The nanobody in this study covered a largely helical face of a DUF3791 domain-containing protein from Coriobacteriia. That surface combined a hydrophobic patch with a border of polar and charged side chains, several of them acidic.

Target sequence: MTERTAREIDFSVFLIHRVAESWRKTPSETFRLLDDANIVSEYIVPFYDVLHTLGEERLVNDITELAKKRGVTL

Starting nanobody: QVQLQESGGGLVQPGGSLRLSCAASGFTIGEHNMYWVRQAPEKGLEWVSTIDKGGGRAYYKDSVKGRFTVSRDNAKNTLYLQMNSLKPEDAAQYYCAAFFSTGPYLEVYRGQGTQVTVSS

Structure prediction before any mutation:
Amino acid sequence: MTERTAREIDFSVFLIHRVAESWRKTPSETFRLLDDANIVSEYIVPFYDVLHTLGEERLVNDITELAKKRGVTL
Amino acid sequence: QVQLQESGGGLVQPGGSLRLSCAASGFTIGEHNMYWVRQAPEKGLEWVSTIDKGGGRAYYKDSVKGRFTVSRDNAKNTLYLQMNSLKPEDAAQYYCAAFFSTGPYLEVYRGQGTQVTVSS
């Protein structure tokens, strides 16, 4: 079942890449900013199965807003 | 090359305990946030626990709080999940995972999992 497990975890990677596109930053830099703000560990990973049912543009905007509230400078 | 290998699964009775291990090679486990996730038959993947890099702050899904404890041993480069008071709903394939940055790129790496079965 590695393919199914990979796909579900890979949504977190996919979402971070879309955030990176929005922020005009690399995926690794974006991950670092989100991770340092605890957004990866508290929001993205725990709730990806619900998040993937939402619109991608909305998710990117919500993550961006949360990052700003937590002190990430974009 | 990065490898993660889970072990320690098995068959236990309800109320029993198991300690899962995740041996890491190719990177230093304490420099990464580490995740435990699980997948039961006919269900999607479910996040279980996270241990943050550095100080090792731990996070848990509500249904396992107080019963499961994530920890790591940096000297052995190994992540652990102590599971106490196991219930039938905890039966699943358990995986450890981490995000990796290589230059501008981001990847997820995980092991093949270890099976936990809870039955009387």

All structures and changes in binding described here came from computation, not experiment. Residues are numbered sequentially along each chain rather than by an antibody scheme. Each candidate was made by mutating the best nanobody so far, called the reference, and was compared with it.

## Candidate 1: F99W, Y105R and L106V

All three mutations lay in the binder's CDR3 loop. F99 rested on target S12, V13, F31, V40 and V45, L106 lay against target I16, P27 and F31, and Y105 grazed target S28.

With these swapped in, the nanobody ended up a weaker predicted binder. No reliable pose emerged, so contacts could not explain why.

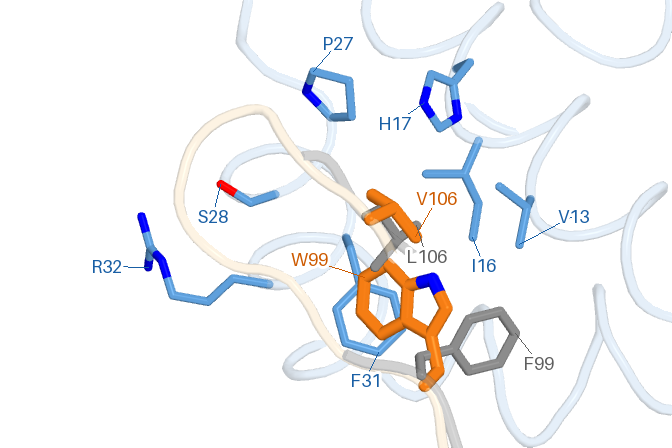
F99W and L106V are overlaid on the reference pose near target V13, I16 and F31, with old side chains gray, new ones orange and target residues blue. In every panel, a dashed line is a polar contact in that particular model; the discussion ignores those that don't recur across predictions.

## Candidate 2: G103W, P104S and V108W

In CDR3, G103 and P104 hydrogen-bonded through their backbones to target S28. P104 also touched target T26, while V108 met target I9 and V13.

Following these mutations, the complex was predicted to be less stable. Its geometry was uncertain, though two added tryptophans may have been hard to accommodate.

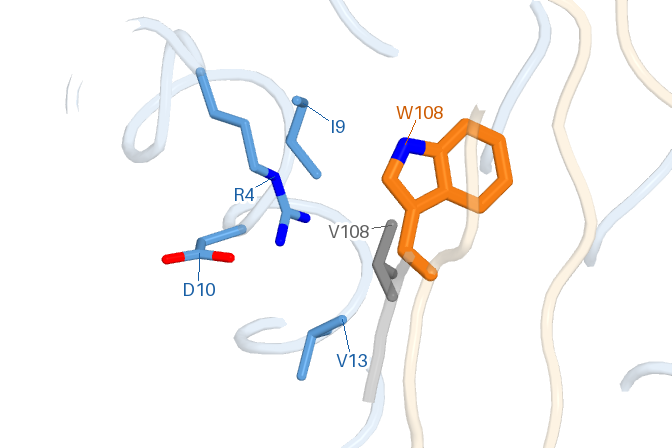
V108W is shown with target I9, D10 and V13.

## Candidate 3: F99I and L106V

This pair shrank two CDR3 side chains that shared target F31, keeping both hydrophobic.

The modelling suggested a looser binder than the reference. It gave no dependable structure, but hydrophobicity alone may not have made up for the change in size and shape.

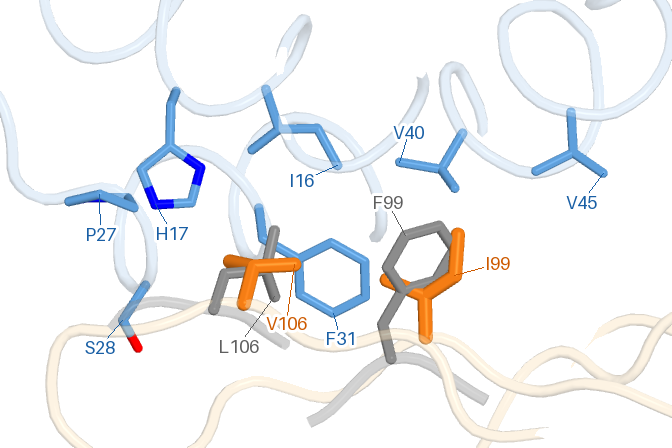
F99I and L106V appear beside target I16, F31 and V45.

## Candidate 4: T50E, F99M and Y105Q

T50 in CDR2 brushed target S41. In CDR3, F99 occupied the hydrophobic patch and Y105 skimmed target S28.

In the computational screen, this combination was predicted to weaken binding sharply. The nanobody could not be placed with confidence, and no single mutation could be blamed.

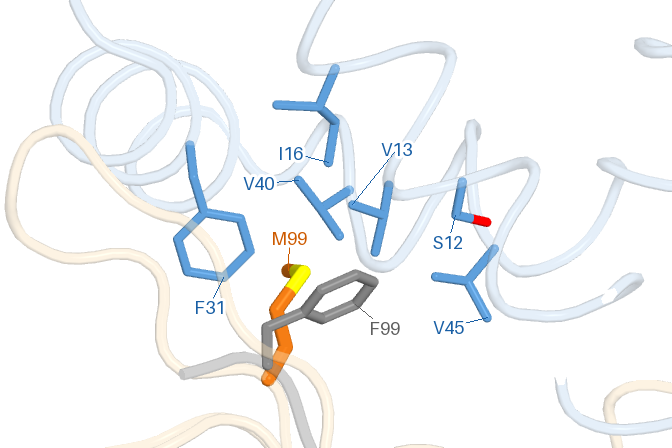
F99M is overlaid on the reference pose among target V13, F31 and V40.

## Candidate 5: S101P

S101 in CDR3 made only glancing contact with target S28 and F31.

Incorporating S101P was expected to boost affinity, and this candidate became the reference. The proline settled against target S28, F31 and R32. Its ring probably supplied useful nonpolar surface and may also have stiffened the loop in a suitable shape.

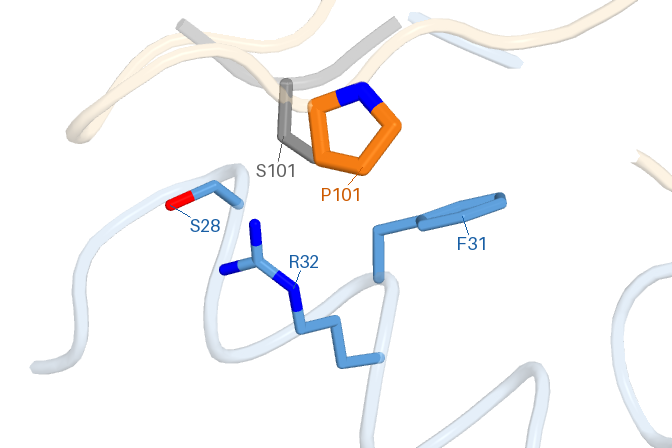
S101P is shown with target S28, F31 and R32.

## Candidate 6: P101A, P104D and L106V

Both CDR3 prolines were replaced: P101 beside target S28, F31 and R32, and P104 beside target T26 and S28. L106, on target I16, P27 and F31, was shortened.

With these swaps, the binder came out weaker in the prediction. A101 no longer reached target R32, and both G103 and D104 lost their backbone bonds to target S28. V106 traded target I16 for H17. The loop had apparently slipped from its seat.

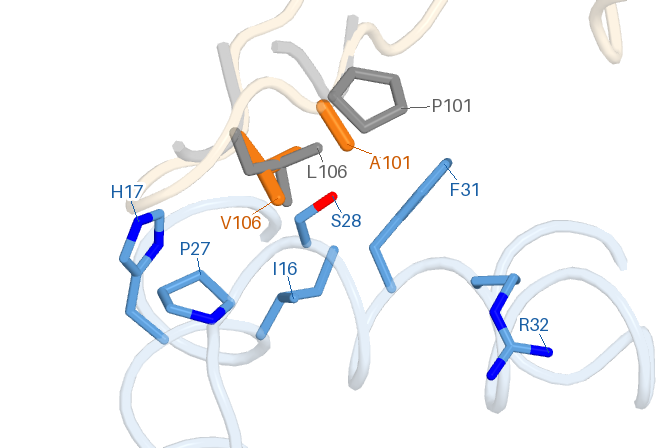
P101A and L106V appear with target H17, F31 and R32.

## Candidate 7: N33S, D52R and P104D

N33 in CDR1 hydrogen-bonded to target D35, D52 in CDR2 grazed target S41, and P104 sat against target T26 and S28.

After these mutations, the modelled complex was more stable, and all three were carried forward. R52 formed a salt bridge with target D35 and hydrogen bonds to its backbone and to target N38 and S41. S33 made little contact, while D104 kept a backbone bond to target S28. Reversing a negative charge beside an acidic surface plausibly helped, although D52R was never tested alone.

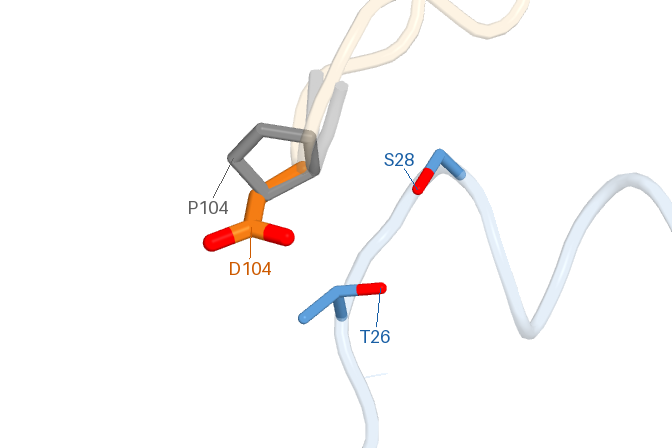
P104D is shown beside target T26 and S28.

## Candidate 8: F99H, D104N and V108D

F99 and V108 covered hydrophobic target residues including I9, V13 and F31, while D104 lay by target T26 and S28.

These mutations were predicted to make a far looser binder than the reference. No trustworthy pose was found, but polar groups would likely be costly to bury against that nonpolar patch.

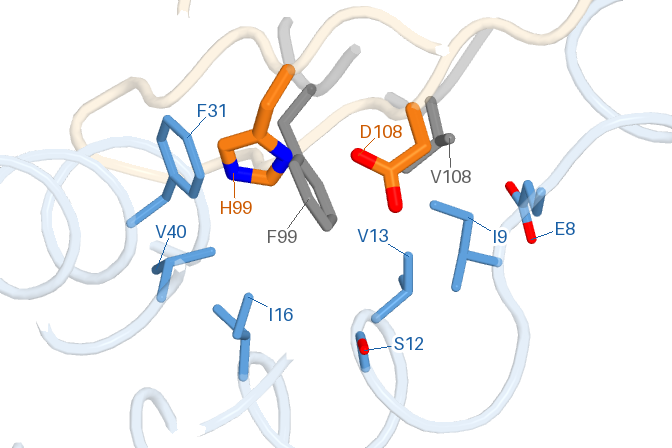
F99H and V108D are overlaid on the reference pose near target I9, V13 and F31.

## Candidate 9: F99I and V108Y

F99 spanned the patch from target S12 to V45, with V108 alongside on target I9 and V13.

The screen predicted that this pair would weaken binding. I99 retained only target V13 and F31, and Y108 lay against target D10 instead of the valine's partners. Poorer coverage of the hydrophobic patch was the likely cost.

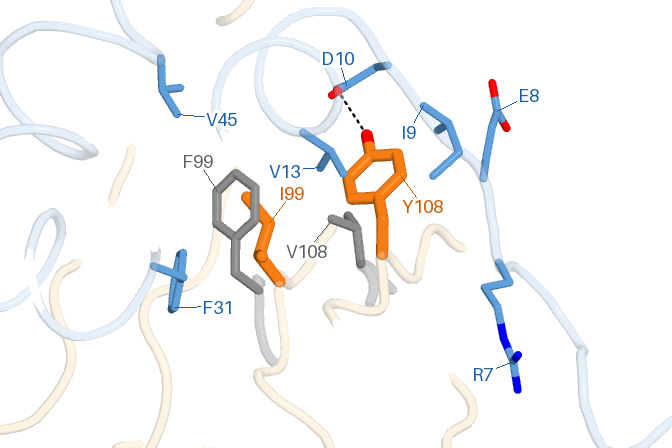
F99I and V108Y appear with target D10, V13 and F31.

## Candidate 10: S33D

S33 in CDR1 sat just within reach of target D35 and S41.

Introducing S33D was expected to reduce affinity greatly. It set a negative charge close to target D35, the pose shifted, and binder K53 lost its salt bridge to target D36. Repulsion was the likely cause, since neutral asparagine and serine had both been accommodated here.

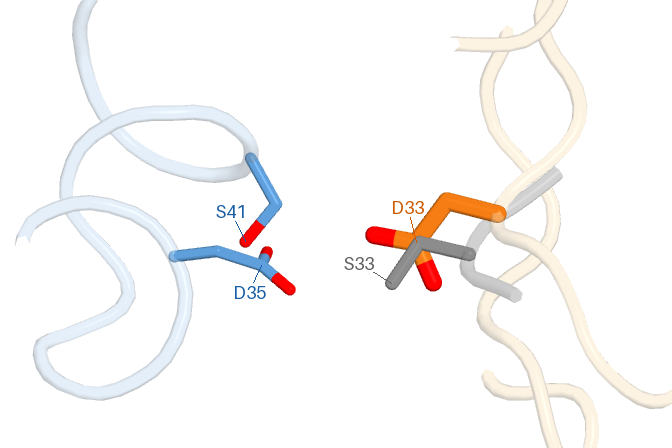
S33D is shown with target D35 and S41.

## Candidate 11: K53H and D104E

K53 in CDR2 formed salt bridges with target D35 and D36, and D104 in CDR3 contacted target T26 and S28.

Swapping in this pair left a weaker predicted binder. E104 preserved the aspartate's contacts, whereas H53 scarcely reached target D35. That pointed to the lost salt bridges, as histidine is shorter than lysine and mostly uncharged.

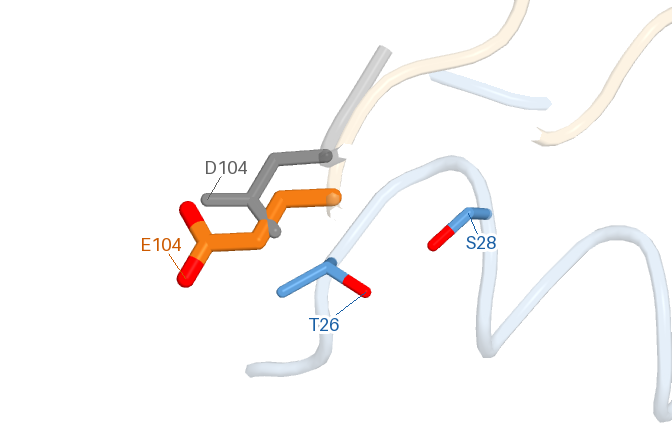
D104E appears beside target T26 and S28.

## Candidate 12: Y105D and E107Y

In CDR3, Y105 only brushed target S28, and E107 had no lasting contact with the target.

Following both mutations, the complex was computed to be more stable, making this the new reference. Neither new side chain gained a partner. Elsewhere, binder Y35 picked up target I9, framework V37 met target A6, and framework L45 formed a backbone hydrogen bond with target R7. Hydrogen bonds to target S41 were lost, as was the contact between binder F99 and target V45. The benefit may have been indirect, but the contacts did not reveal its origin.

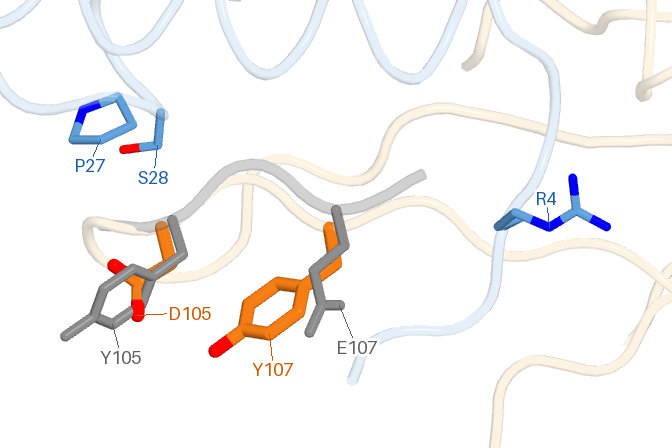
Y105D and E107Y are shown with target R4, P27 and S28.

## Candidate 13: R57L, T102N and D105F

R57 in CDR2 made a salt bridge with target E42, while T102 and D105 in CDR3 skimmed target S28.

By prediction, these changes made the binder much looser than the reference. L57 had no stable partner, and N102 and F105 stayed peripheral. The pose moved, separating binder Y35 from target I9 and binder V37 from target A6. Losing the charge pair probably contributed.

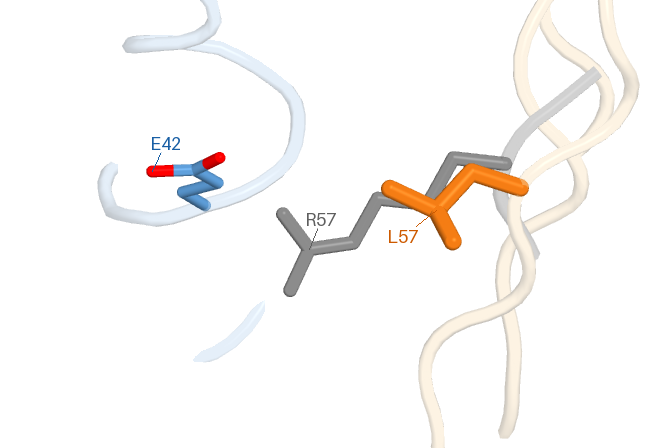
R57L is shown with target E42.

## Candidate 14: K53N, D105Y and V108W

K53 paired with target D35 and D36, D105 grazed target S28, and V108 now rested on target T5 and I9.

In the screen, this set was predicted to weaken binding severely. N53 lost the salt bridges, W108 kept only target I9, and Y105 remained marginal as the pose shifted. Lost charge, added bulk or both could have been responsible.

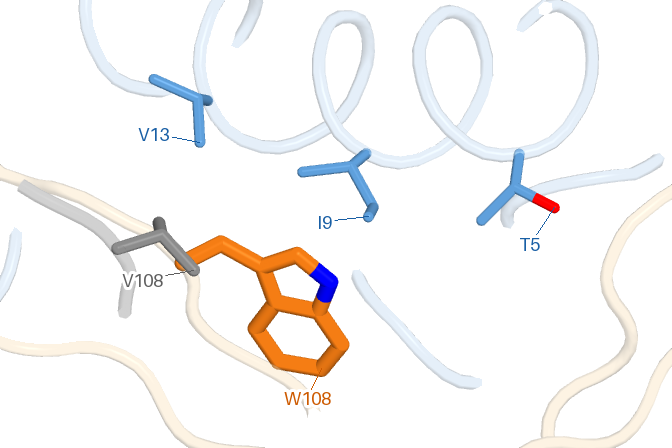
V108W appears beside target T5, I9 and V13.

## Candidate 15: F99W

In this reference, F99 nestled among target I9, S12, V13, F31 and V40.

Incorporating F99W alone was expected to cut affinity steeply. The tryptophan reached target I16 and V45 but gave up I9 and V40, and the nanobody shifted, losing framework contacts with target T5 and A6. The larger ring seemed to fit only by displacing the rest of the interface.

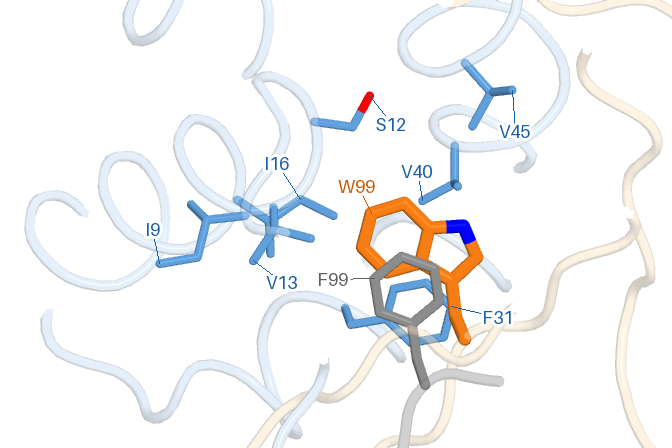
F99W is shown among target I9, I16, F31 and V45.

## Candidate 16: R52N and D105Y

R52 in CDR2 engaged target D35, N38 and S41, while D105 lightly touched target S28.

After these mutations, the predicted complex was far less stable. N52 managed only a hydrogen bond to target S41, and Y105 added no firm contact. Losing the arginine's network was a likely cause, though reverting position 105 may also have mattered.

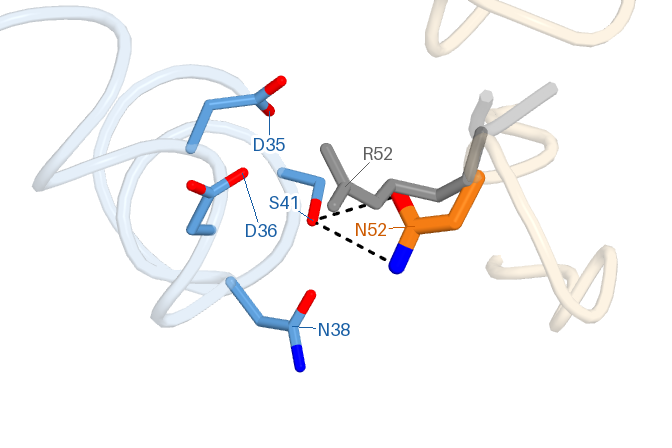
R52N appears with target D35, N38 and S41.

## What this target wants from a binder

The best design was candidate 12, which carried N33S, D52R, S101P, P104D, Y105D and E107Y. It was predicted to bind far better than the starting nanobody, with a confidently modelled interface.

Final sequence: QVQLQESGGGLVQPGGSLRLSCAASGFTIGEHSMYWVRQAPEKGLEWVSTIRKGGGRAYYKDSVKGRFTVSRDNAKNTLYLQMNSLKPEDAAQYYCAAFFPTGDDLYVYRGQGTQVTVSS

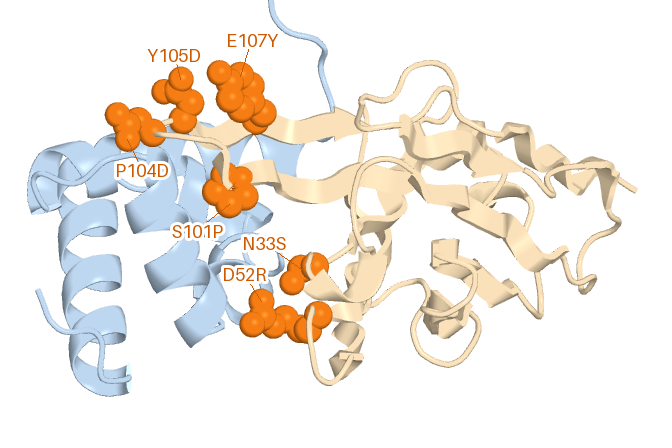
The final complex shows the target in pale blue and the binder in pale orange, with side chains that differ from the start as orange spheres.

On the hydrophobic patch around target I9, V13, I16 and F31, the predictions favored closely fitted nonpolar side chains: phenylalanine at binder position 99, leucine at 106 and valine at 108. Every candidate that altered these fared worse, although only F99W was tested alone. Next to the patch they favored proline at 101, with the backbone at 103 and 104 bonded to target S28.

Along the acidic border, they favored long, positively charged side chains, with binder R52 and K53 facing target D35 and D36, and binder R57 facing target E42. A small neutral residue suited position 33. Binder Y35, V37, L45 and W47 completed the interface against the target's N-terminal stretch, and D105 and Y107 were favored as a pair despite making little direct contact.

The predictions argued against a negative charge at 33, against removing the positive charges from CDR2, and against resizing the hydrophobic CDR3 side chains or making them polar.